Swapping residues in a nanobody against a charged multivesicular body protein

A lysine projects from a helix of the target, a charged multivesicular body protein from Pentapetalae, with a glutamate one turn away and a largely hydrophobic patch alongside. The binder that faces this site is a nanobody. Every structure and every effect on binding described here is computed rather than measured.

Target sequence: MNLFNKKPDPKEALRDSKRGMQNATRGLEKEIGALQQEEKKLVAEIKRTAKTGNEAATKILARQLIRLRQQIANLQGSRAQMRHAQSSVAVGLKGANKAMETMNKWRLKSK

Starting nanobody: DVQLQASGGGSVQAGGSLRLSCVASQNISGFDFLGWYRQVPGSQRERVALIIAGLTLYAGSVEGRFTISRDNAKNSIYLQMNNLKPEDSAVYYCRAEGSRDYWGQGTQVTVSS

Co-folded model of the target and the binder:
């Protein structure tokens, strides 16, 4: 039988989805933190370069800062979307847990 | 297309303060490069303060004493100069750079000991 997509119980499917979202959120938070550290380094480099009077290099670094800030803003938006989805999964998990508890009681009772 | 009018220069004693103003004839909210420069006769124009990419940057000789700012509603760029020294005496020029590079006419600052 090549059909390996038999539906698992709803509680297990929701737990897997929750775990995946938590891992993705942790990854986003790590990446945002790493880029914010790069932002601090880039700002310091811009200040050092500006003090040397090298305007061309200062402008190039400033353009890089603008791009980096846009990347951080994009990830912060993704994090907000992920946090909203986690709330929806949490509500679904409470419903699925109650449904599974009810079905488990019926299964035990019919035995 | 954009005209910059600098003002606010004058004579002060060392330790004094001045505030330079630069009024643009058009909206400056779209300029990412705004600055103040100064020049003494016989020398090249040197950068004093810069707003670029939301950062304020200063020459080492003025850091902690000068503050650059902008007021987009008034189409203006400012340079607050505190604790002035004789070495700060120069003609000060404002600059705005976008697709083209615009300079003000200059305003003289003279600091006597």
């Amino acid at each position: 039988m090549n059909l390996f997509n038999k539906k698992p119980d709803p509680k297990e499917a929701l737990r897997d989805s929750k775990r995946g979202m938590q891992n993705a959120t942790r990854g986003l938070e790590k990446e945002i933190g790493a880029l914010q550290q790069e932002e601090k380094k880039l700002v310091a480099e811009i200040k050092r370069t500006a003090k040397t009077g090298n305007e061309a290099a200062t402008k190039i670094l400033a353009r890089q800062l603008i791009r980096l800030r846009q990347q951080i803003a994009n990830l912060q938006g993704s994090r907000a979307q992920m946090r909203h989805a986690q709330s929806s999964v949490a509500v679904g998990l409470k419903g699925a847990n109650k449904a599974m508890e009810t079905m488990n009681k019926w299964r035990l009772k019919s035995k | 297309d954009v005209q910059l009018q600098a003002s606010g220069g004058g004579s002060v004693q060392a330790g004094g303060s001045l505030r330079l103003s630069c009024v643009a004839s058009q909206n400056i909210s779209g300029f990412d490069f705004l600055g103040w420069y100064r020049q003494v006769p016989g020398s090249q124009r040197e950068r004093v303060a810069l707003i670029i990419a939301g950062l304020t940057l200063y020459a080492g000789s003025v850091e902690g004493r000068f503050t650059i700012s902008r007021d987009n509603a008034k189409n203006s760029i400012y340079l607050q100069m505190n604790n002035l020294k004789p070495e700060d005496s120069a003609v000060y020029y404002c600059r705005a750079e976008g697709s083209r590079d615009y300079w003000g006419q200059g305003t003289q600052v003279t600091v006597s000991s």

Residues are numbered sequentially along each chain, not by an antibody scheme. The lysine is target K59, which initially meets binder F33 in CDR1 and E97 in CDR3. The glutamate, target E55, pairs with binder R95, while CDR2 covers the patch around target V43, I46 and A62. Each round alters the parent sequence, meaning the best design so far, and only a predicted improvement replaces it.

Round 1. L55V and L57I alter two CDR2 leucines, the first resting on target V43, I46 and L65, the second on I46, K47 and A50. If these swaps are made, the binder is predicted to bind better, so both are kept. V55 now meets target V43 and K47, I57 meets K47 and A50, and binder F33 gains contact with target E55. Side chains that branch near the backbone may fit this helix more snugly, though neither swap is tested alone.

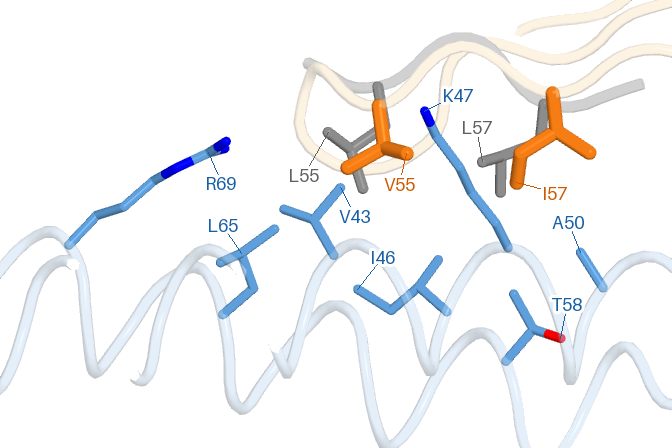
L55V and L57I near target V43, I46, K47 and A50, with old side chains gray, new ones orange and target residues blue. In every panel, a dashed line is a polar contact in that particular model; the text goes by what most predictions agree on, which may be fewer bonds.

Round 2. G54S changes a CDR2 glycine with no steady contact, and R95D replaces the CDR3 arginine salt-bridged to target E55. It is this pair whose consequences are computed here: binding worsens greatly. The binder cannot be placed reliably, but an aspartate would plausibly repel the glutamate that arginine attracted.

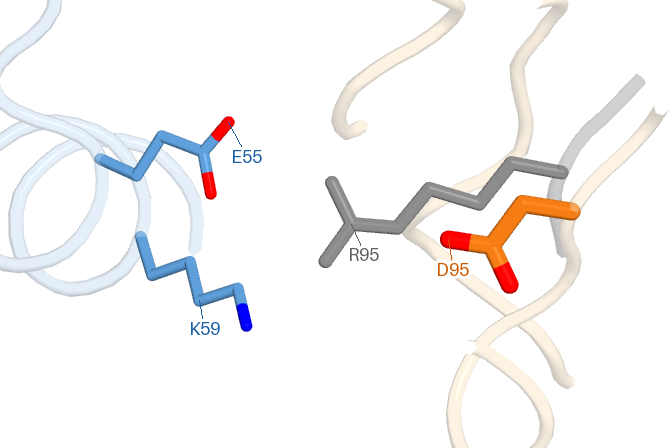
R95D with target E55 and K59.

Round 3. F33E replaces the ring lying against target E55 and K59, while I57M changes the residue on target K47 and A50. Consider these swaps, which sharply worsen predicted binding. No dependable structure emerges. Trading an aromatic surface for an acid beside target E55 may be costly, although the methionine could contribute.

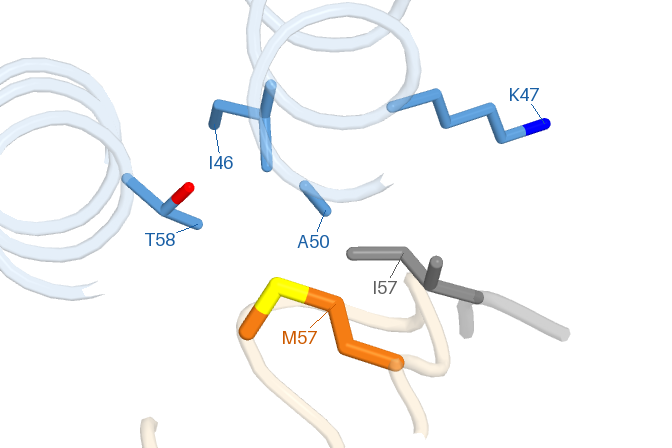
I57M with target I46, K47, A50 and T58.

Round 4. A53E and Y58F both lie in CDR2. A53 nestles against target A62 and I66, its backbone hydrogen-bonded to target R69, while Y58 only grazes target K51. If both are changed, the binder is expected to bind worse. The new contacts are uncertain, but glutamate may be too large and polar for the alanine's niche.

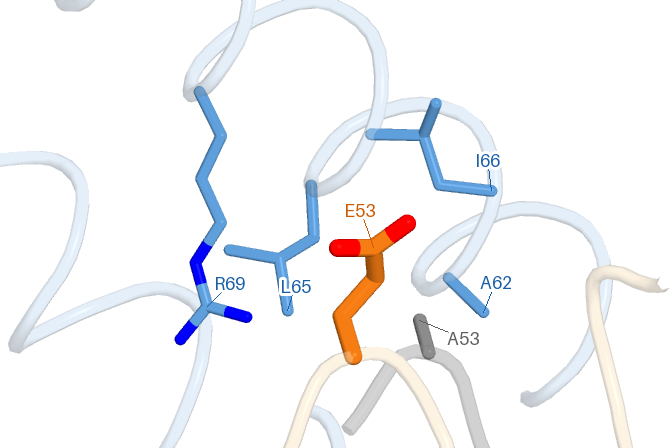
A53E with target A62, L65, I66 and R69.

Round 5. F33L removes the ring on target E55 and K59, and I57W enlarges the side chain on target K47 and A50. For this combination, the prediction is that binding worsens. With no trustworthy placement, the cause is a guess: leucine may cover too little, or tryptophan may crowd the helix.

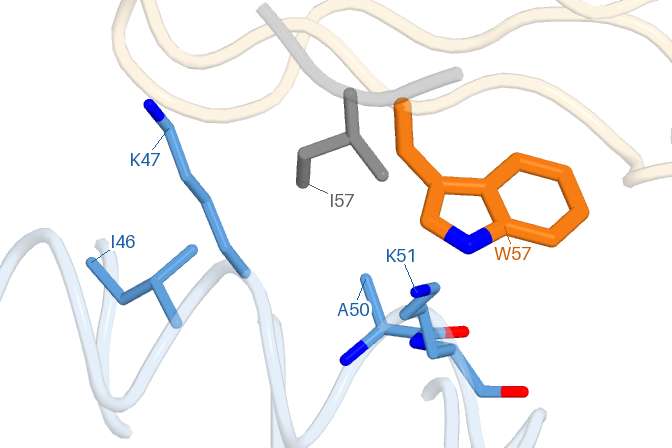
I57W with target I46, K47, A50 and K51.

Round 6. I52E charges a CDR2 position that touches target T58 and A62, and I57L restores leucine opposite target K47 and A50. Consider this pair, which leaves modelled binding far weaker. The complex is unresolved, but burying a charge against a mostly nonpolar surface seems a likelier cause than the conservative leucine.

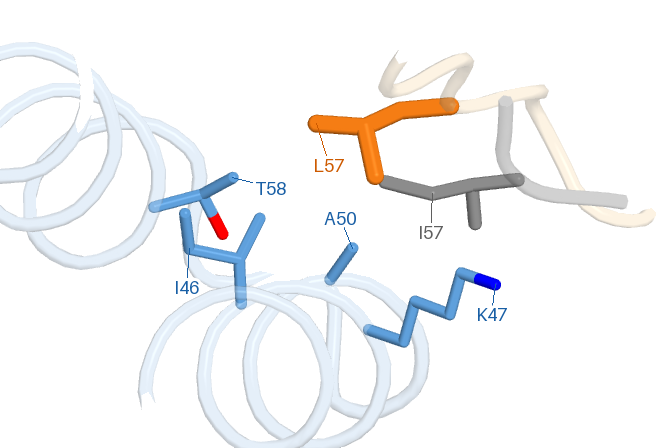
I57L with target I46, K47, A50 and T58.

Round 7. F33L again replaces the ring against target E55 and K59, now with G54V at the glycine that lacks a steady partner. If these swaps are made, predicted binding is worse. No clear arrangement is found. The lost ring may matter, or the CDR2 turn may need glycine's flexibility.

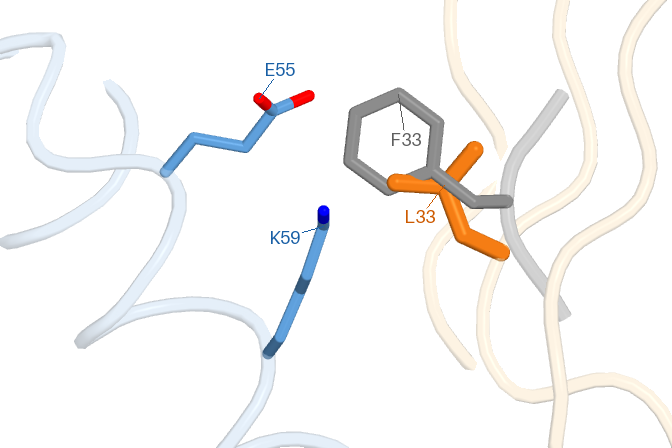
F33L with target E55 and K59.

Round 8. G54I adds bulk at that same glycine, and R95K exchanges the arginine paired with target E55 for lysine. It is their joint effect that is modelled: binding worsens. The geometry remains doubtful. Since the positive charge survives, arginine's reach or glycine's backbone freedom may be what is missed.

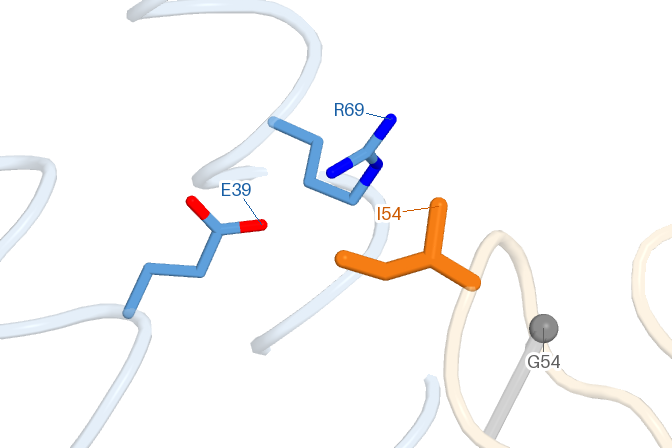
G54I with target E39 and R69.

Round 9. V55I lengthens the residue on target V43 and K47, and I57L reshapes the one on target K47 and A50. Consider these swaps, which leave predicted binding about the same and are not kept. I55 adds contact with target I46, while L57 holds the same partners. Both positions appear to tolerate modest aliphatic changes.

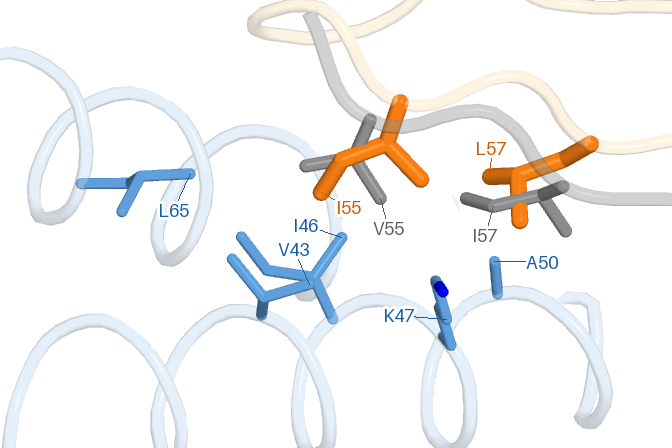
V55I and I57L with target V43, I46, K47, A50 and L65.

Round 10. I52V trims the residue against target T58 and A62, and G98D changes a CDR3 glycine with no lasting contact. If both are made, the binder is predicted to bind better, and they join the parent sequence. V52 sits on target I46 and T58, binder I57 now reaches target K51, and D98 has no steady partner. The smaller valine may let CDR2 settle, or aspartate may suit the lysine-rich surface from a distance.

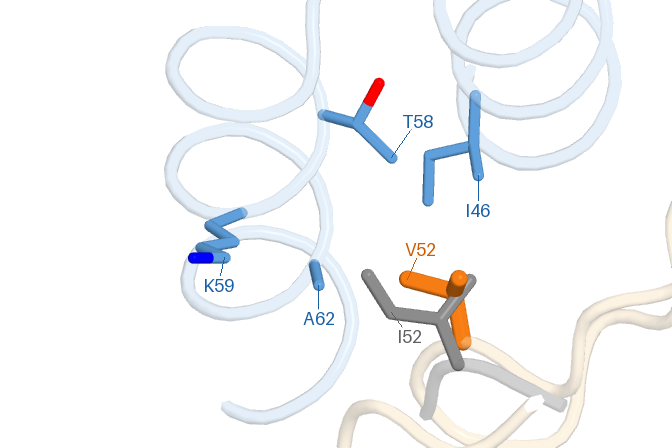
I52V with target I46, T58, K59 and A62.

Round 11. Y58F alone removes the hydroxyl from the tyrosine that brushes target K51. Here the computed consequence is that binding holds, and the parent sequence stays. F58 touches that lysine just as lightly, so the hydroxyl seems dispensable. This points to A53E as the likelier problem in round 4.

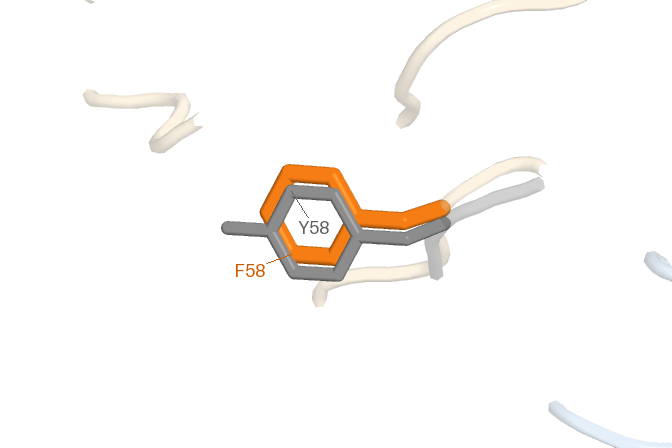
Y58F, with no target residue close enough to be drawn.

Round 12. E97S shortens the CDR3 glutamate that leans on target K59 and forms a salt bridge with it. Consider this swap, which improves predicted binding and is carried forward. S97 hydrogen-bonds to target K59, and so does the backbone of binder D98. A small polar side chain probably lets the loop approach the lysine, showing that a salt bridge need not be the most favorable way to meet a charge.

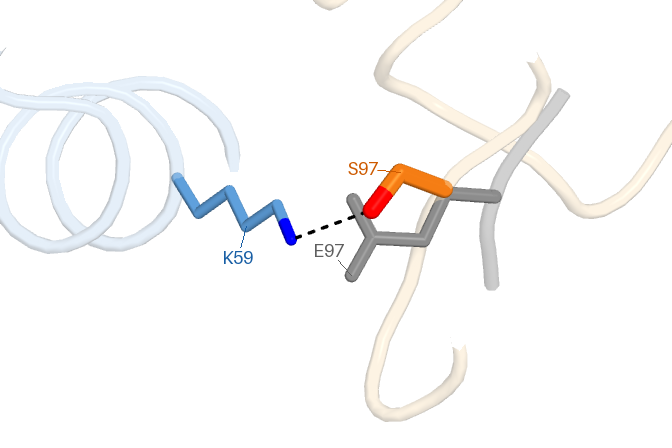
E97S with target K59.

Round 13. R95Y puts an aromatic ring in place of the arginine bridged to target E55. If this swap is made, the binder is expected to bind far worse. The binder shifts, and Y95 hydrogen-bonds to target K59 instead. Binder F33 leaves target E55 and picks up A62 and R63, while binder V52 loses target I46 and T58. The arginine's salt bridge appears to hold the wider interface in register.

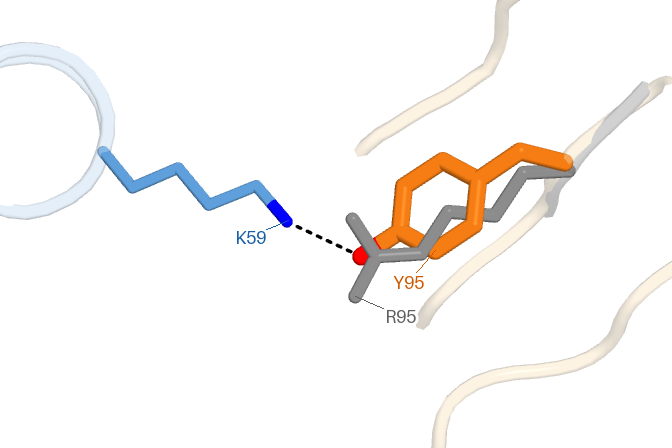
R95Y with target K59, the old binder laid onto the new pose.

Round 14. Y58P replaces the tyrosine skimming target K51, and D98I changes the residue whose backbone bonds to target K59. It is this pairing whose effect is predicted: binding worsens. P58 has no steady contact, and I98 loses the bond and merely grazes target R63. Binder V55 loses target I46, although binder V52 gains A62 and binder D101 forms a salt bridge with K59. Proline may distort its strand, or isoleucine may unsettle CDR3.

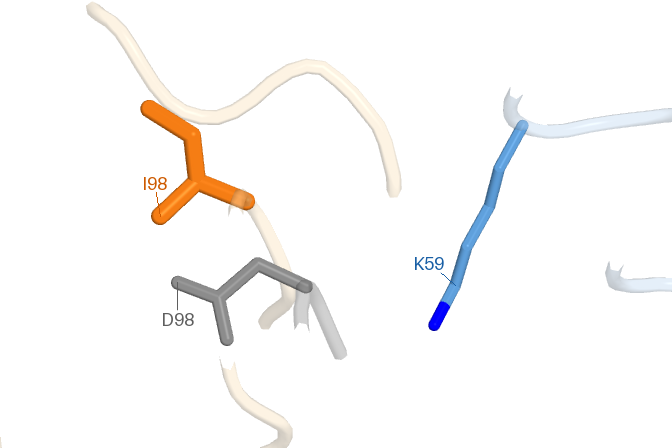
D98I with target K59.

Round 15. A53H enlarges the alanine on target A62 and I66, and D98R reverses the charge of the residue backbone-bonded to target K59. Consider these swaps, which greatly worsen modelled binding. Both positions keep their contacts, while binder D32 trades target I66 for a salt bridge with target R63. The contacts do little to explain so large a loss; crowding at binder position 53 or repulsion from the lysine is possible.

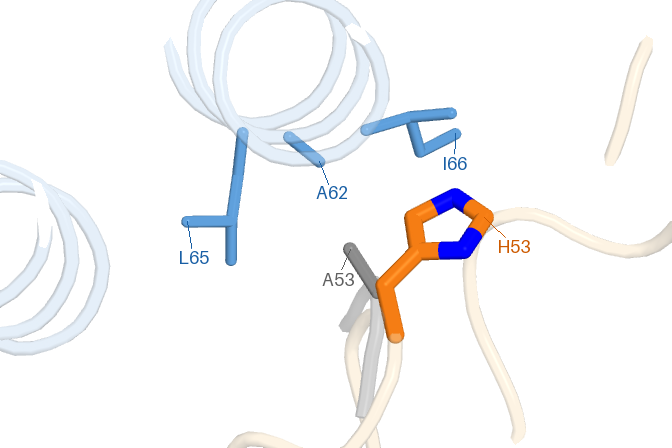
A53H with target A62, L65 and I66.

Round 16. L50H changes a CDR2 leucine in faint contact with target A50, and R95Y again removes the salt bridge to target E55. If both are made, predicted binding is far worse. No reliable complex results. R95Y was already very damaging alone, so little can be inferred about the histidine.

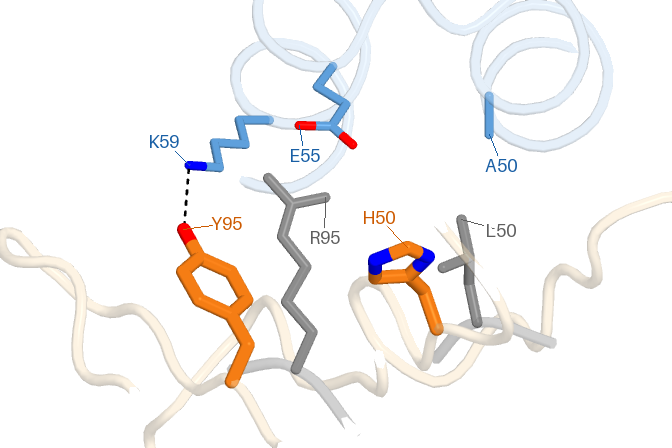
R95Y and L50H with target A50, E55 and K59.

Round 17. F33Y adds a hydroxyl to the ring now spanning target E55, T58 and K59, and R95S shortens the partner of target E55. The computed consequence is that binding worsens steeply. Y33 keeps target T58 and K59, but S95 finds no steady partner. Binder S97 and D98 lose their bonds to target K59, which pairs with binder D101 instead, and binder V55 loses target I46. The missing arginine is the likeliest cause, though tyrosine may contribute.

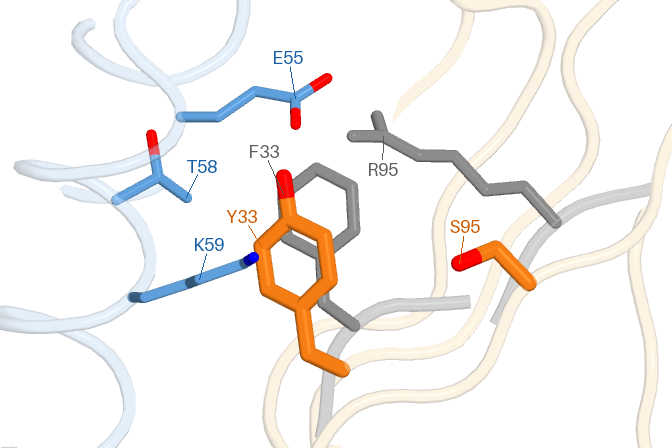
F33Y and R95S with target E55, T58 and K59.

Round 18. F31I and D32H alter CDR1, where F31 has no regular contact and D32 rests on target I66. Consider this pair, which improves predicted binding and enters the parent sequence. I31 still lacks a partner, H32 still meets target I66, and framework Y37 of the binder loses its hydrogen bond to target E55. These contacts do not explain the gain, though histidine may suit a hydrophobic neighbor better than aspartate does.

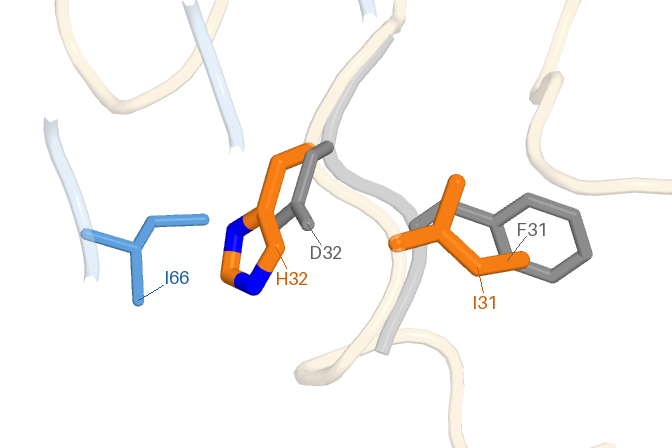
D32H and F31I with target I66.

Round 19. F33L replaces the ring across target E55, T58 and K59, and S97R replaces the serine hydrogen-bonded to target K59. If these swaps are made, the binder is predicted to bind far worse, so neither is kept. L33 makes no steady contact, and R97 forms a salt bridge with target E55 in place of the bond to K59. The new bridge apparently cannot repay the lost packing and hydrogen bond, even with binder R95 no longer close to the lysine's like charge.

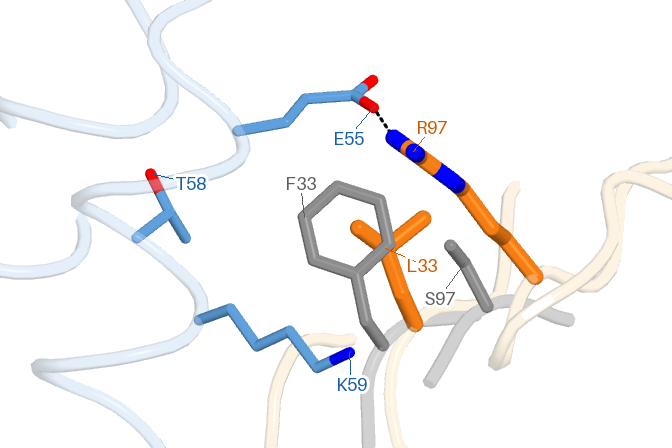
F33L and S97R with target E55, T58 and K59.

The best design is the one from round 18, which is predicted to bind far better than the start. It carries F31I, D32H, I52V, L55V, L57I, E97S and G98D.

Final nanobody: DVQLQASGGGSVQAGGSLRLSCVASQNISGIHFLGWYRQVPGSQRERVALIVAGVTIYAGSVEGRFTISRDNAKNSIYLQMNNLKPEDSAVYYCRASDSRDYWGQGTQVTVSS

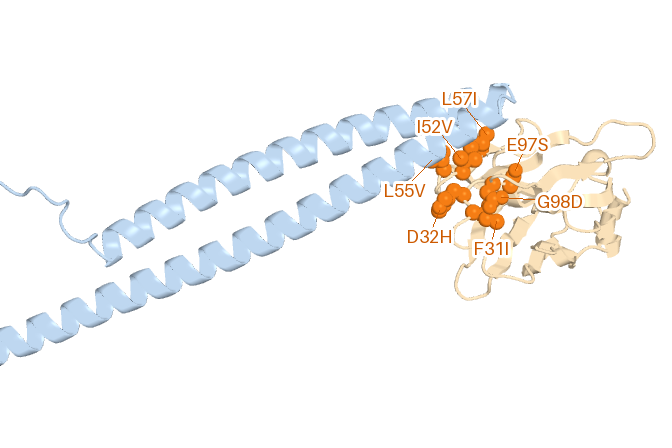
The whole final complex, with the target pale blue, the binder pale orange and the side chains that differ from the start as orange spheres.

Against the target's hydrophobic patch, the predictions favor compact nonpolar side chains in CDR2. Binder V52 meets target I46 and T58, V55 meets target V43, I46 and K47, and I57 meets target K47, A50 and K51, with some aliphatic latitude at the latter two positions. Binder A53 fits against target A62 and I66 and offers its backbone to R69. At the edges, binder H32 rests on target I66, and the binder's framework R47 hydrogen-bonds to the target backbone at A50 and K51.

At the charged pair, the predictions favor an arginine at binder position 95 for target E55, and a small polar residue at binder position 97 so that it and the backbone of 98 can both engage target K59. Single swaps support both choices. Paired swaps, which are weaker evidence, favor keeping binder F33 across target E55, T58 and K59, and glycine at binder position 54. With the same caution, they argue against giving the binder acids at 33, 52 or 53, bulky rings at 53 or 57, proline at 58, or arginine at 97 or 98.